Target, an ArnR1-like winged helix-turn-helix domain-containing protein from unclassified Candidatus Bathyarchaeota: MTRKRSIIEIYLDILRTVKAGTCKPTNIMYKCNLAWRPFKQIMRSLVENDLLEICQKGKRKTNHLTEKGRIALKNFEAAHALLMILTNSNDKKQMITHINLPSTQIDQRG

Starting design, an 85-residue minibinder: DERLNDIRDFMRVALAGASEKDLRKFGGYESKEEFLRVLDNAEEEKDFEKLLNALMRINEKAKMESAFGKVVELIKTLIKIIFSQ

Here is the predicted structure of the unmutated complex.
């Protein structure tokens, strides 16, 4: 990949793509901008962890979210959104240049 | 392994959401600096699982916000996916 995504961003891209109805491996790979080798490794891991399941219709294999996969997608989205918020915390002057976060509770407005 | 950096990043996010007091009381680490030192040297699944267990104890025993629990669940799932290869 020419633009470097973190692994969580790649997992999110795949899970979202499958949730939206793209089920054929080559179409998922294309939409997620993945090379074949890393795509195959990631898809195998997602199936092994029961986040995706494969359905075979004749010669075609299609990928679908499991119930566990839908739950994981929601958790990944929520946690990733929190990461984005915390890296832009109002308690800091700018983005974390030292990769240090406050040691106290970040959201204490209540 | 660059994939492990995502685990480390989300553990840093979770750690930022916990107090030093809760980390000592429930997590078994004397300070955030100690936790981060162990995290920076973690490379095997068992290393990350030990740190995850500390965060899970904090989530279970302290009155943490739901967002903390969601980050902990992501870390748990991320470890499983990454080390299942």
């Amino acid at each position: 990949m020419t633009r470097k995504r973190s692994i969580i961003e790649i997992y999110l891209d795949i899970l979202r793509t499958v949730k939206a109805g793209t089920c054929k491996p080559t179409n998922i790979m294309y939409k997620c901008n993945l090379a074949w080798r890393p795509f195959k490794q990631i898809m195998r891991s997602l199936v092994e962890n029961d986040l995706l399941e494969i359905c075979q219709k004749g010669k075609r294999k299609t990928n679908h979210l499991t119930e566990k996969g839908r739950i994981a997608l929601k958790n990944f989205e929520a946690a990733h959104a929190l990461l984005m918020i915390l890296t832009n915390s109002n308690d800091k002057k700018q983005m974390i240049t030292h990769i240090n976060l406050p040691s106290t509770q970040i959201d204490q407005r209540g | 392994d660059e994939r492990l950096n995502d685990i480390r990043d989300f553990m840093r996010v979770a750690l930022a959401g916990a107090s030093e007091k809760d980390l000592r009381k429930f997590g078994g680490y004397e300070s955030k600096e100690e936790f981060l030192r162990v995290l920076d040297n973690a490379e095997e699944e068992k290393d990350f699982e030990k740190l995850l267990n500390a965060l899970m104890r904090i989530n279970e025993k302290a009155k943490m916000e739901s967002a903390f629990g969601k980050v902990v669940e992501l870390i748990k799932t991320l470890i499983k996916i990454i080390f299942s290869q």

The site was a mostly helical surface of the target, with hydrophobic residues including I7, I8, Y11, L46, L51, F76, A79, L82, L83 and L86, and polar ones including K4, S45, N49 and N75. The binder faced it mainly with helices 1 and 5. All structures described here, and all gains, losses and neutral effects, were computational estimates rather than measurements. Each candidate was made from the best design so far and compared with it.

The first candidate was F10M, in binder helix 1, where the phenylalanine lay against target I8, A79, H80 and L83. Judged against the starting design, it conferred greatly diminished predicted binding and was dropped. No reliable bound arrangement emerged. Methionine is hydrophobic too, but its flexible chain was probably a poor match for a surface that suited a flat, rigid ring.

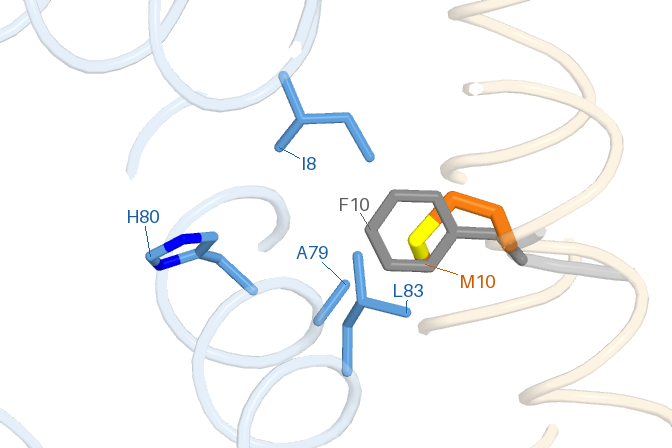
F10M beside target I8, A79, H80 and L83, with the old side chain in gray, the new one in orange and target residues in blue. Throughout, dashed lines are the polar contacts of just the one model drawn; the text counts only contacts that most of the models share.

R12I replaced a helix 1 arginine that had no consistent contact with the target. Under this variant, the modelled interaction was disfavoured, so the arginine stayed. The isoleucine reached target M95, but the binder shifted and its I81 lost target L46 and F76. The new peripheral contact apparently did not repay the packing lost on helix 5.

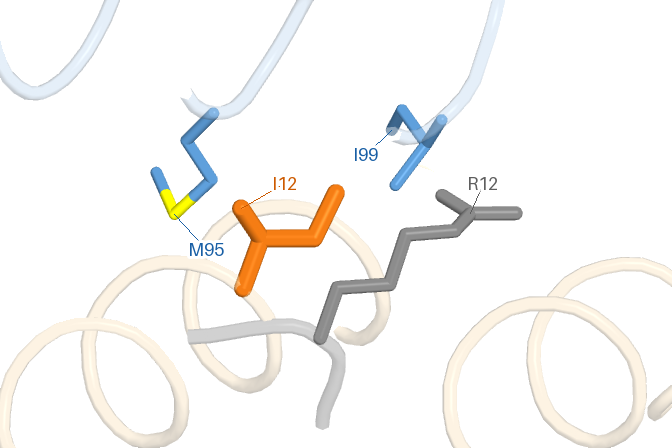
R12I with target M95 and I99.

L74I changed a helix 5 leucine that rested on target F76 and A79. With this mutation, the target was predicted to be held far more weakly, and it was rejected. The binder could not be placed with confidence. Isoleucine branches at the beta carbon, next to the backbone, which may have crowded a spot where the helix ran close to the target.

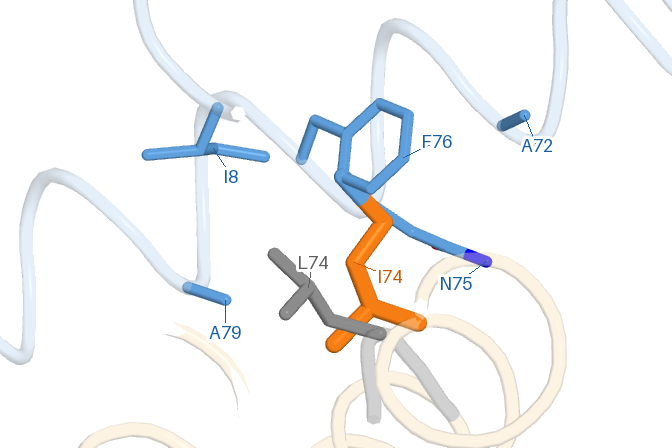
L74I among target I8, A72, N75, F76 and A79.

E2S/F10Y/S84A altered binder E2, which formed a salt bridge with target K4, along with the F10 ring and S84, which hydrogen-bonded to target S45 and N49. Carrying these, the binder was expected to attach much less firmly, and none was kept. The complex was too uncertain to read. Two polar anchors were removed as a hydroxyl was added to a packed ring, so no single mutation could be blamed.

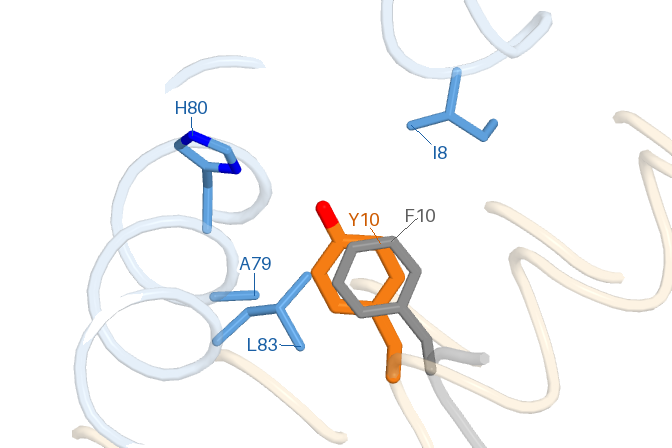
F10Y with target I8, A79, H80 and L83.

F10V put a small, branched side chain in place of the ring that spanned target I8, A79, H80 and L83. Against the best design so far, it gave diminished computed binding and was set aside. Valine reached only target I8 and the binder shifted. Its L78 gained target I8, but its D6 lost a hydrogen bond to that residue and its I81 left target F76. Valine seemed too short, though the contacts did not explain why it cost less than methionine.

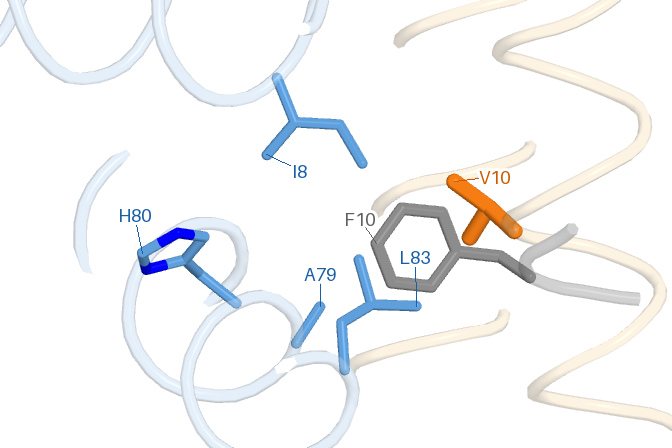
F10V against target I8, A79, H80 and L83.

V71K introduced a charge in helix 5, where the valine only grazed target A79. Interaction was predicted to be disfavoured, and valine was retained. The lysine found no lasting partner. Binder L74 and I81 picked up target N75 and N49, respectively, while binder F10 lost target H80 and binder T77 lost target F76. A long, charged side chain may have unsettled the packing nearby.

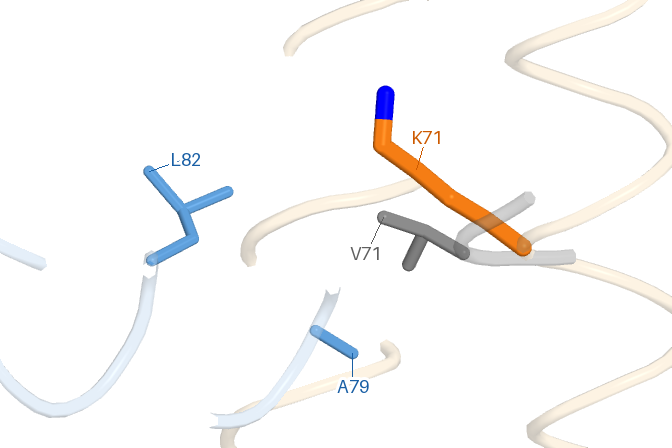
V71K near target A79 and L82.

I82V shortened a helix 5 isoleucine that leaned on target I7. Had it been adopted, the target would have been held much more weakly, according to the prediction. There was no trustworthy model of the complex to inspect. Valine is only one carbon smaller, which suggested that the full reach toward target I7 mattered.

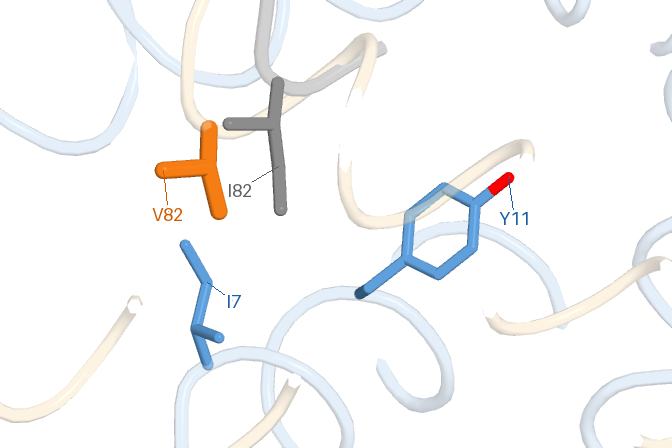
I82V with target I7 and Y11.

I81L changed a helix 5 residue that sat among target Y11, L46, L51 and F76 and made a backbone hydrogen bond to target S45. Carrying I81L, the binder was predicted to attach far more firmly, and this became the best design so far. Leucine preserved all those interactions and added packing against target S45 and N49. Moving the branch one carbon outward probably filled the pocket better, and leucine's greater preference for helices may also have helped.

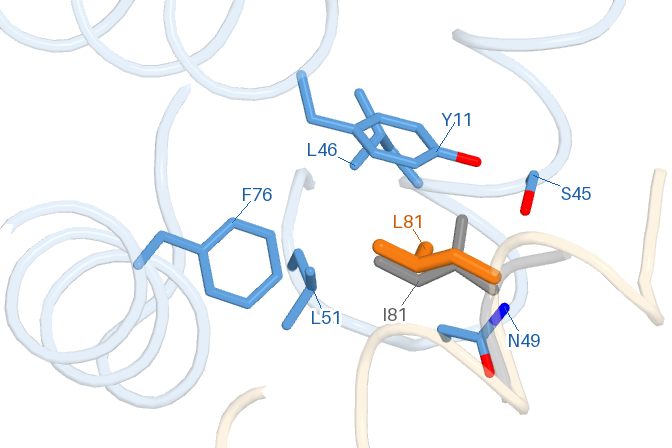
I81L among target Y11, S45, L46, N49, L51 and F76.

On that background, A16P replaced a helix 1 alanine that now only brushed target I99. Judged against the I81L design, it conferred sharply diminished modelled binding and was discarded. Proline made no persistent contact, and binder K70 lost its packing on target N75. Because proline lacks the backbone NH that a helix uses for hydrogen bonding, distortion of helix 1 was a plausible cause.

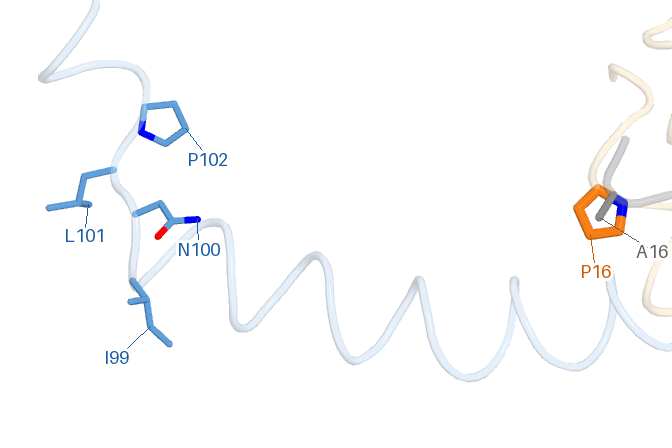
A16P beside target I99, N100, L101 and P102.

A16I/G17M/E65S changed the same alanine, the adjacent glycine and a loop glutamate, the latter two having no regular target partner. Under this variant, the computed interaction was favoured, and all three mutations were carried forward with I81L. Binder I16 met target M95 and binder M17 met target L82, while S65 still made no stable contact. The larger side chains may have extended the hydrophobic face, and replacing glycine may have steadied the helix, but the contributions were not separated.

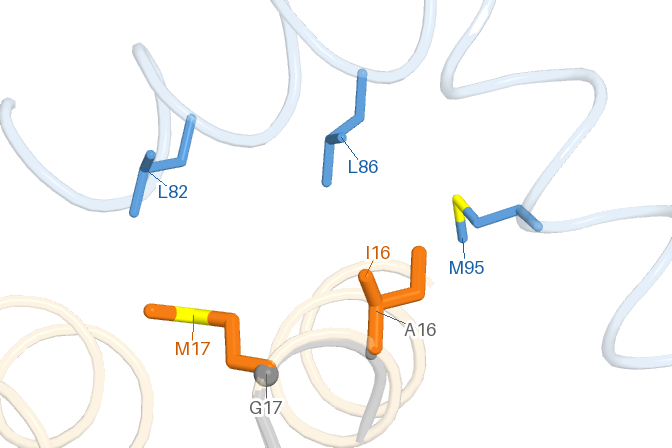
A16I/G17M with target L82, L86 and M95, the earlier binder superimposed on the new pose.

F10W enlarged the binder ring that lay on target I8, A79, H80 and L83. With tryptophan there, the target was expected to be held far more weakly, so phenylalanine remained. The new ring kept the other partners but lost target I8. Binder R3 and V13 also came away from target I7 and L83, and binder D6 lost its hydrogen bond to the target I8 backbone. Aromatic character alone seemed insufficient, with the extra bulk probably displacing neighbours along helix 1.

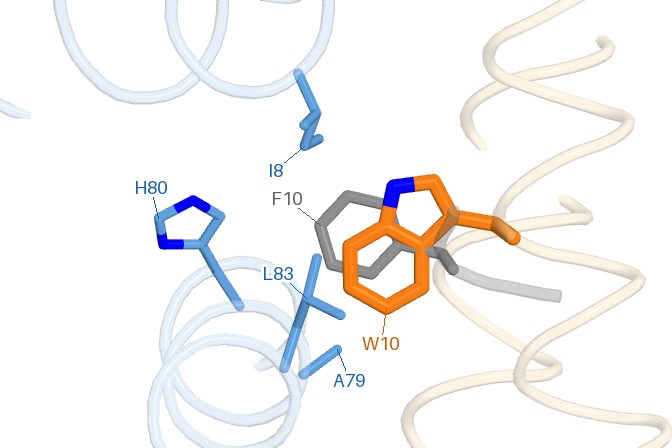
F10W with target I8, A79, H80 and L83.

D6I/I16G/L81I removed the aspartate that hydrogen-bonded to the backbone of target I7 and I8, took away the side chain touching target M95, and restored isoleucine in the pocket by target Y11. Carrying this set, the binder attached much less firmly in the prediction, and it went no further. No dependable binding mode was found. The reversal at position 81 probably contributed, given the earlier single mutation, but the loss of aspartate's hydrogen bonds and the flexibility of glycine could also have hurt.

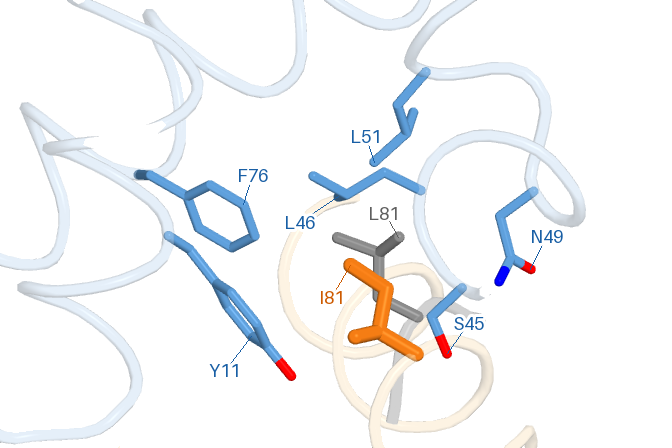
L81I among target Y11, S45, L46, N49, L51 and F76.

Q85V changed the binder's C-terminal residue, which hydrogen-bonded to target Y11. Compared with the best design so far, it conferred essentially no change in predicted binding and was not taken up. Valine gave up the hydrogen bond and only skimmed target R44 and E48. A polar contact at a mobile chain end competes with water, so it may have been worth little.

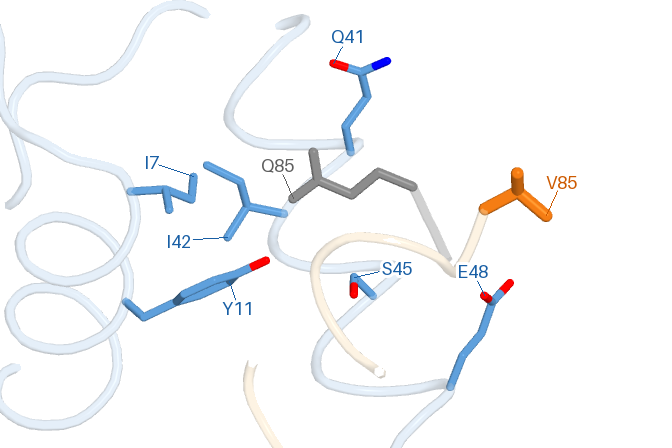
Q85V near target I7, Y11, Q41, I42, S45 and E48.

F10K/V13F/K80Y replaced the binder's F10 ring, a helix 1 valine lying on target L83 and L86, and a helix 5 lysine in marginal contact with target N49. Interaction was computed to be strongly disfavoured, and the candidate was dropped. The binder's placement was unresolved. A charge on the largely hydrophobic patch was a likely problem, although either new aromatic ring could have caused crowding.

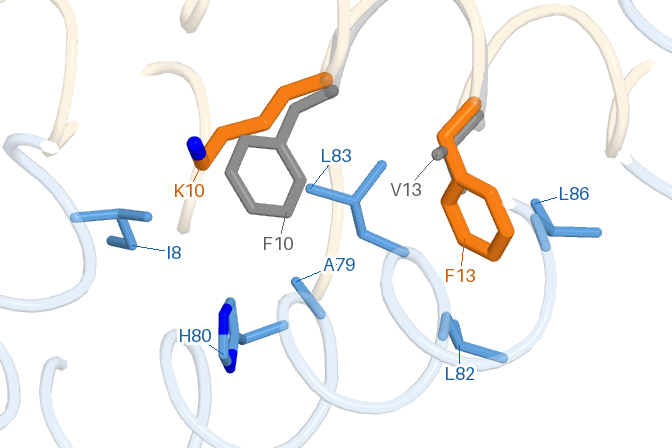
F10K/V13F with target I8, A79, H80, L82, L83 and L86, the variant superimposed on the earlier design's pose.

K70Y exchanged a helix 5 lysine that lay along target N75 and A78. With this mutation, the modelled hold on the target was weaker, and lysine was kept. Tyrosine touched only target A78. The flexible lysine chain could presumably follow this partly polar edge better than a rigid ring could.

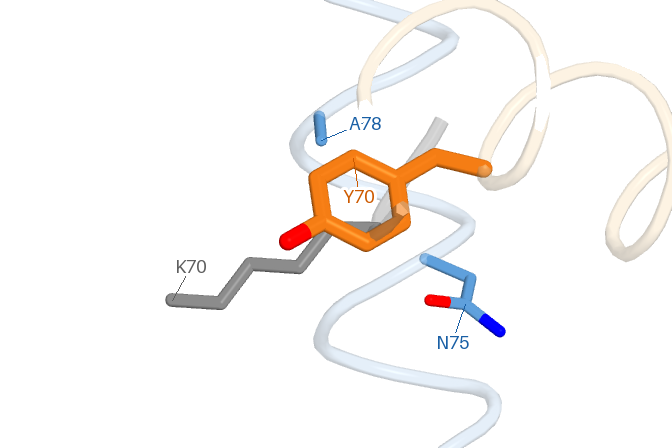
K70Y beside target N75 and A78.

F10L/V13I/I16P altered the face of binder helix 1: the ring between target I8 and L83, the valine on target L83 and L86, and the isoleucine on target M95. Carrying these, the binder was predicted to attach far less firmly, and all were rejected. Its L10 kept target I8 and L83 but missed A79 and H80, its I13 kept the same partners, and its P16 had none. Helix 5 traded some contacts too. Both the missing ring and the proline were plausible causes, in line with the earlier single mutations.

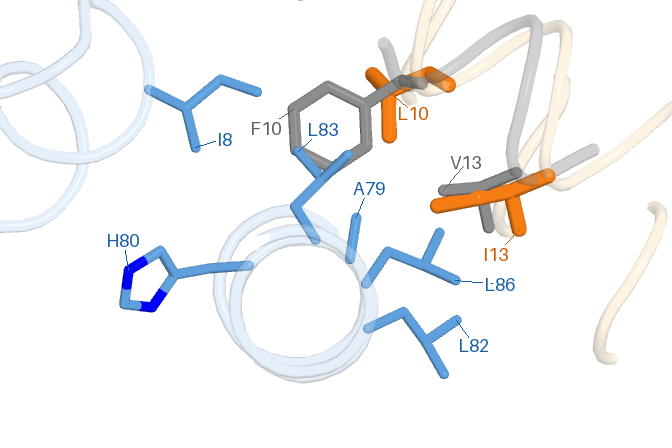
F10L/V13I with target I8, A79, H80, L82, L83 and L86.

L36A trimmed a helix 3 leucine that touched target I99. Judged against the best design so far, it left computed binding about the same and was not carried forward. Alanine still reached target I99, and binder L15 joined it there, perhaps compensating for the lost bulk.

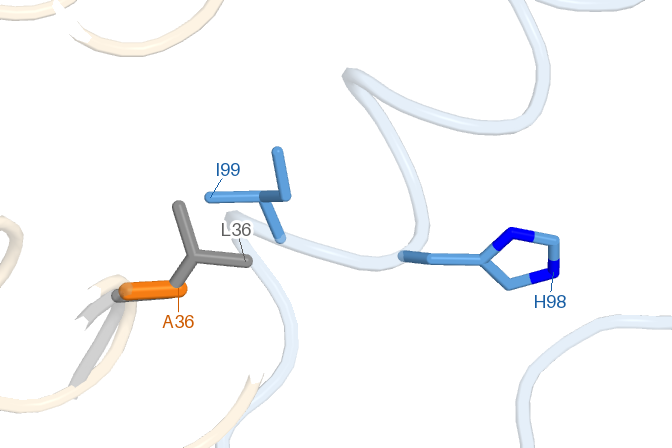
L36A with target H98 and I99.

L74A shrank the helix 5 leucine resting on target F76 and A79. Under this variant, the predicted interaction was favoured, and the mutation was kept. Alanine lay against target N75 and F76, while binder L78 gained target F76 and binder I16 gained target L86. Together with the L74I result, this suggested a tight spot where a small side chain let the surrounding surfaces settle together.

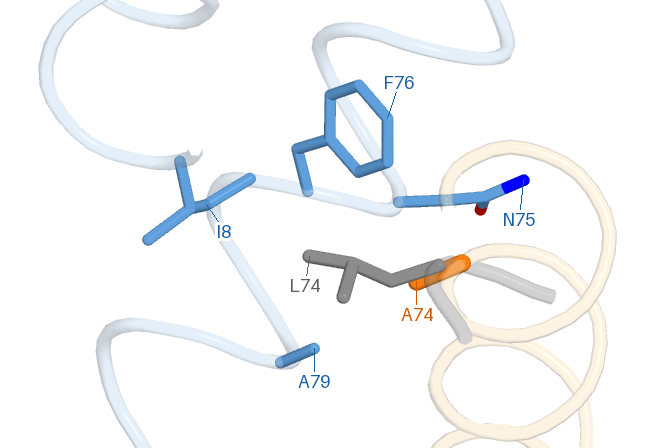
L74A among target I8, N75, F76 and A79.

The best design overall carried A16I/G17M/E65S/L74A/I81L. Its predicted binding was far better than that of the starting design, and its interface was modelled with confidence.

Final sequence: DERLNDIRDFMRVALIMASEKDLRKFGGYESKEEFLRVLDNAEEEKDFEKLLNALMRINEKAKMSSAFGKVVEAIKTLIKLIFSQ

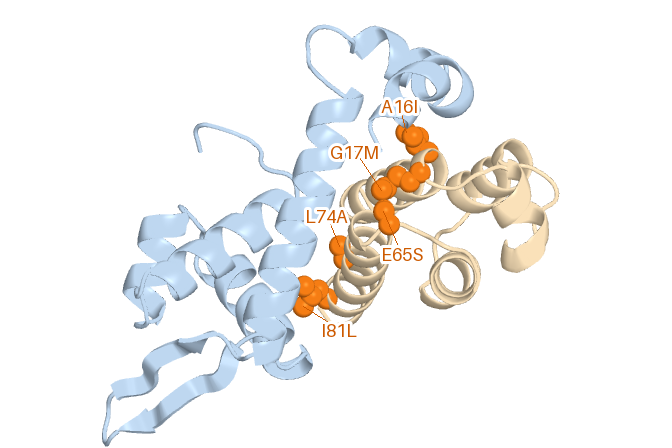
The whole final complex, with the target in pale blue, the binder in pale orange and side chains that differ from the start as orange spheres.

The predictions favoured a binder whose helices 1 and 5 closely matched the shape of the target's hydrophobic surface. On helix 1, position 10 called for phenylalanine against target I8, A79, H80 and L83. On helix 5, they preferred leucine at 81 in the pocket formed by target Y11, L46, L51 and F76, isoleucine over valine at 82 against target I7, and a small alanine at 74 beside target F76. Binder V13, I16 and M17 extended the hydrophobic face toward target L82 and L86, although the latter two were favoured only as part of a combined change.

Around that core, binder E2 paired with target K4, binder D6 hydrogen-bonded to the backbone of target I7 and I8, and binder S84 did so with target S45 and N49. Candidates lacking these residues fared poorly, but none of them was changed alone. Binder positions 36 and 85 tolerated the substitutions tried. The predictions argued against a smaller, larger or more flexible side chain at binder position 10, isoleucine at 12 or 74, proline at 16, tyrosine at 70 and lysine at 71. Hydrophobicity alone was a poor guide, since exchanges between leucine and isoleucine moved predicted binding a long way in both directions.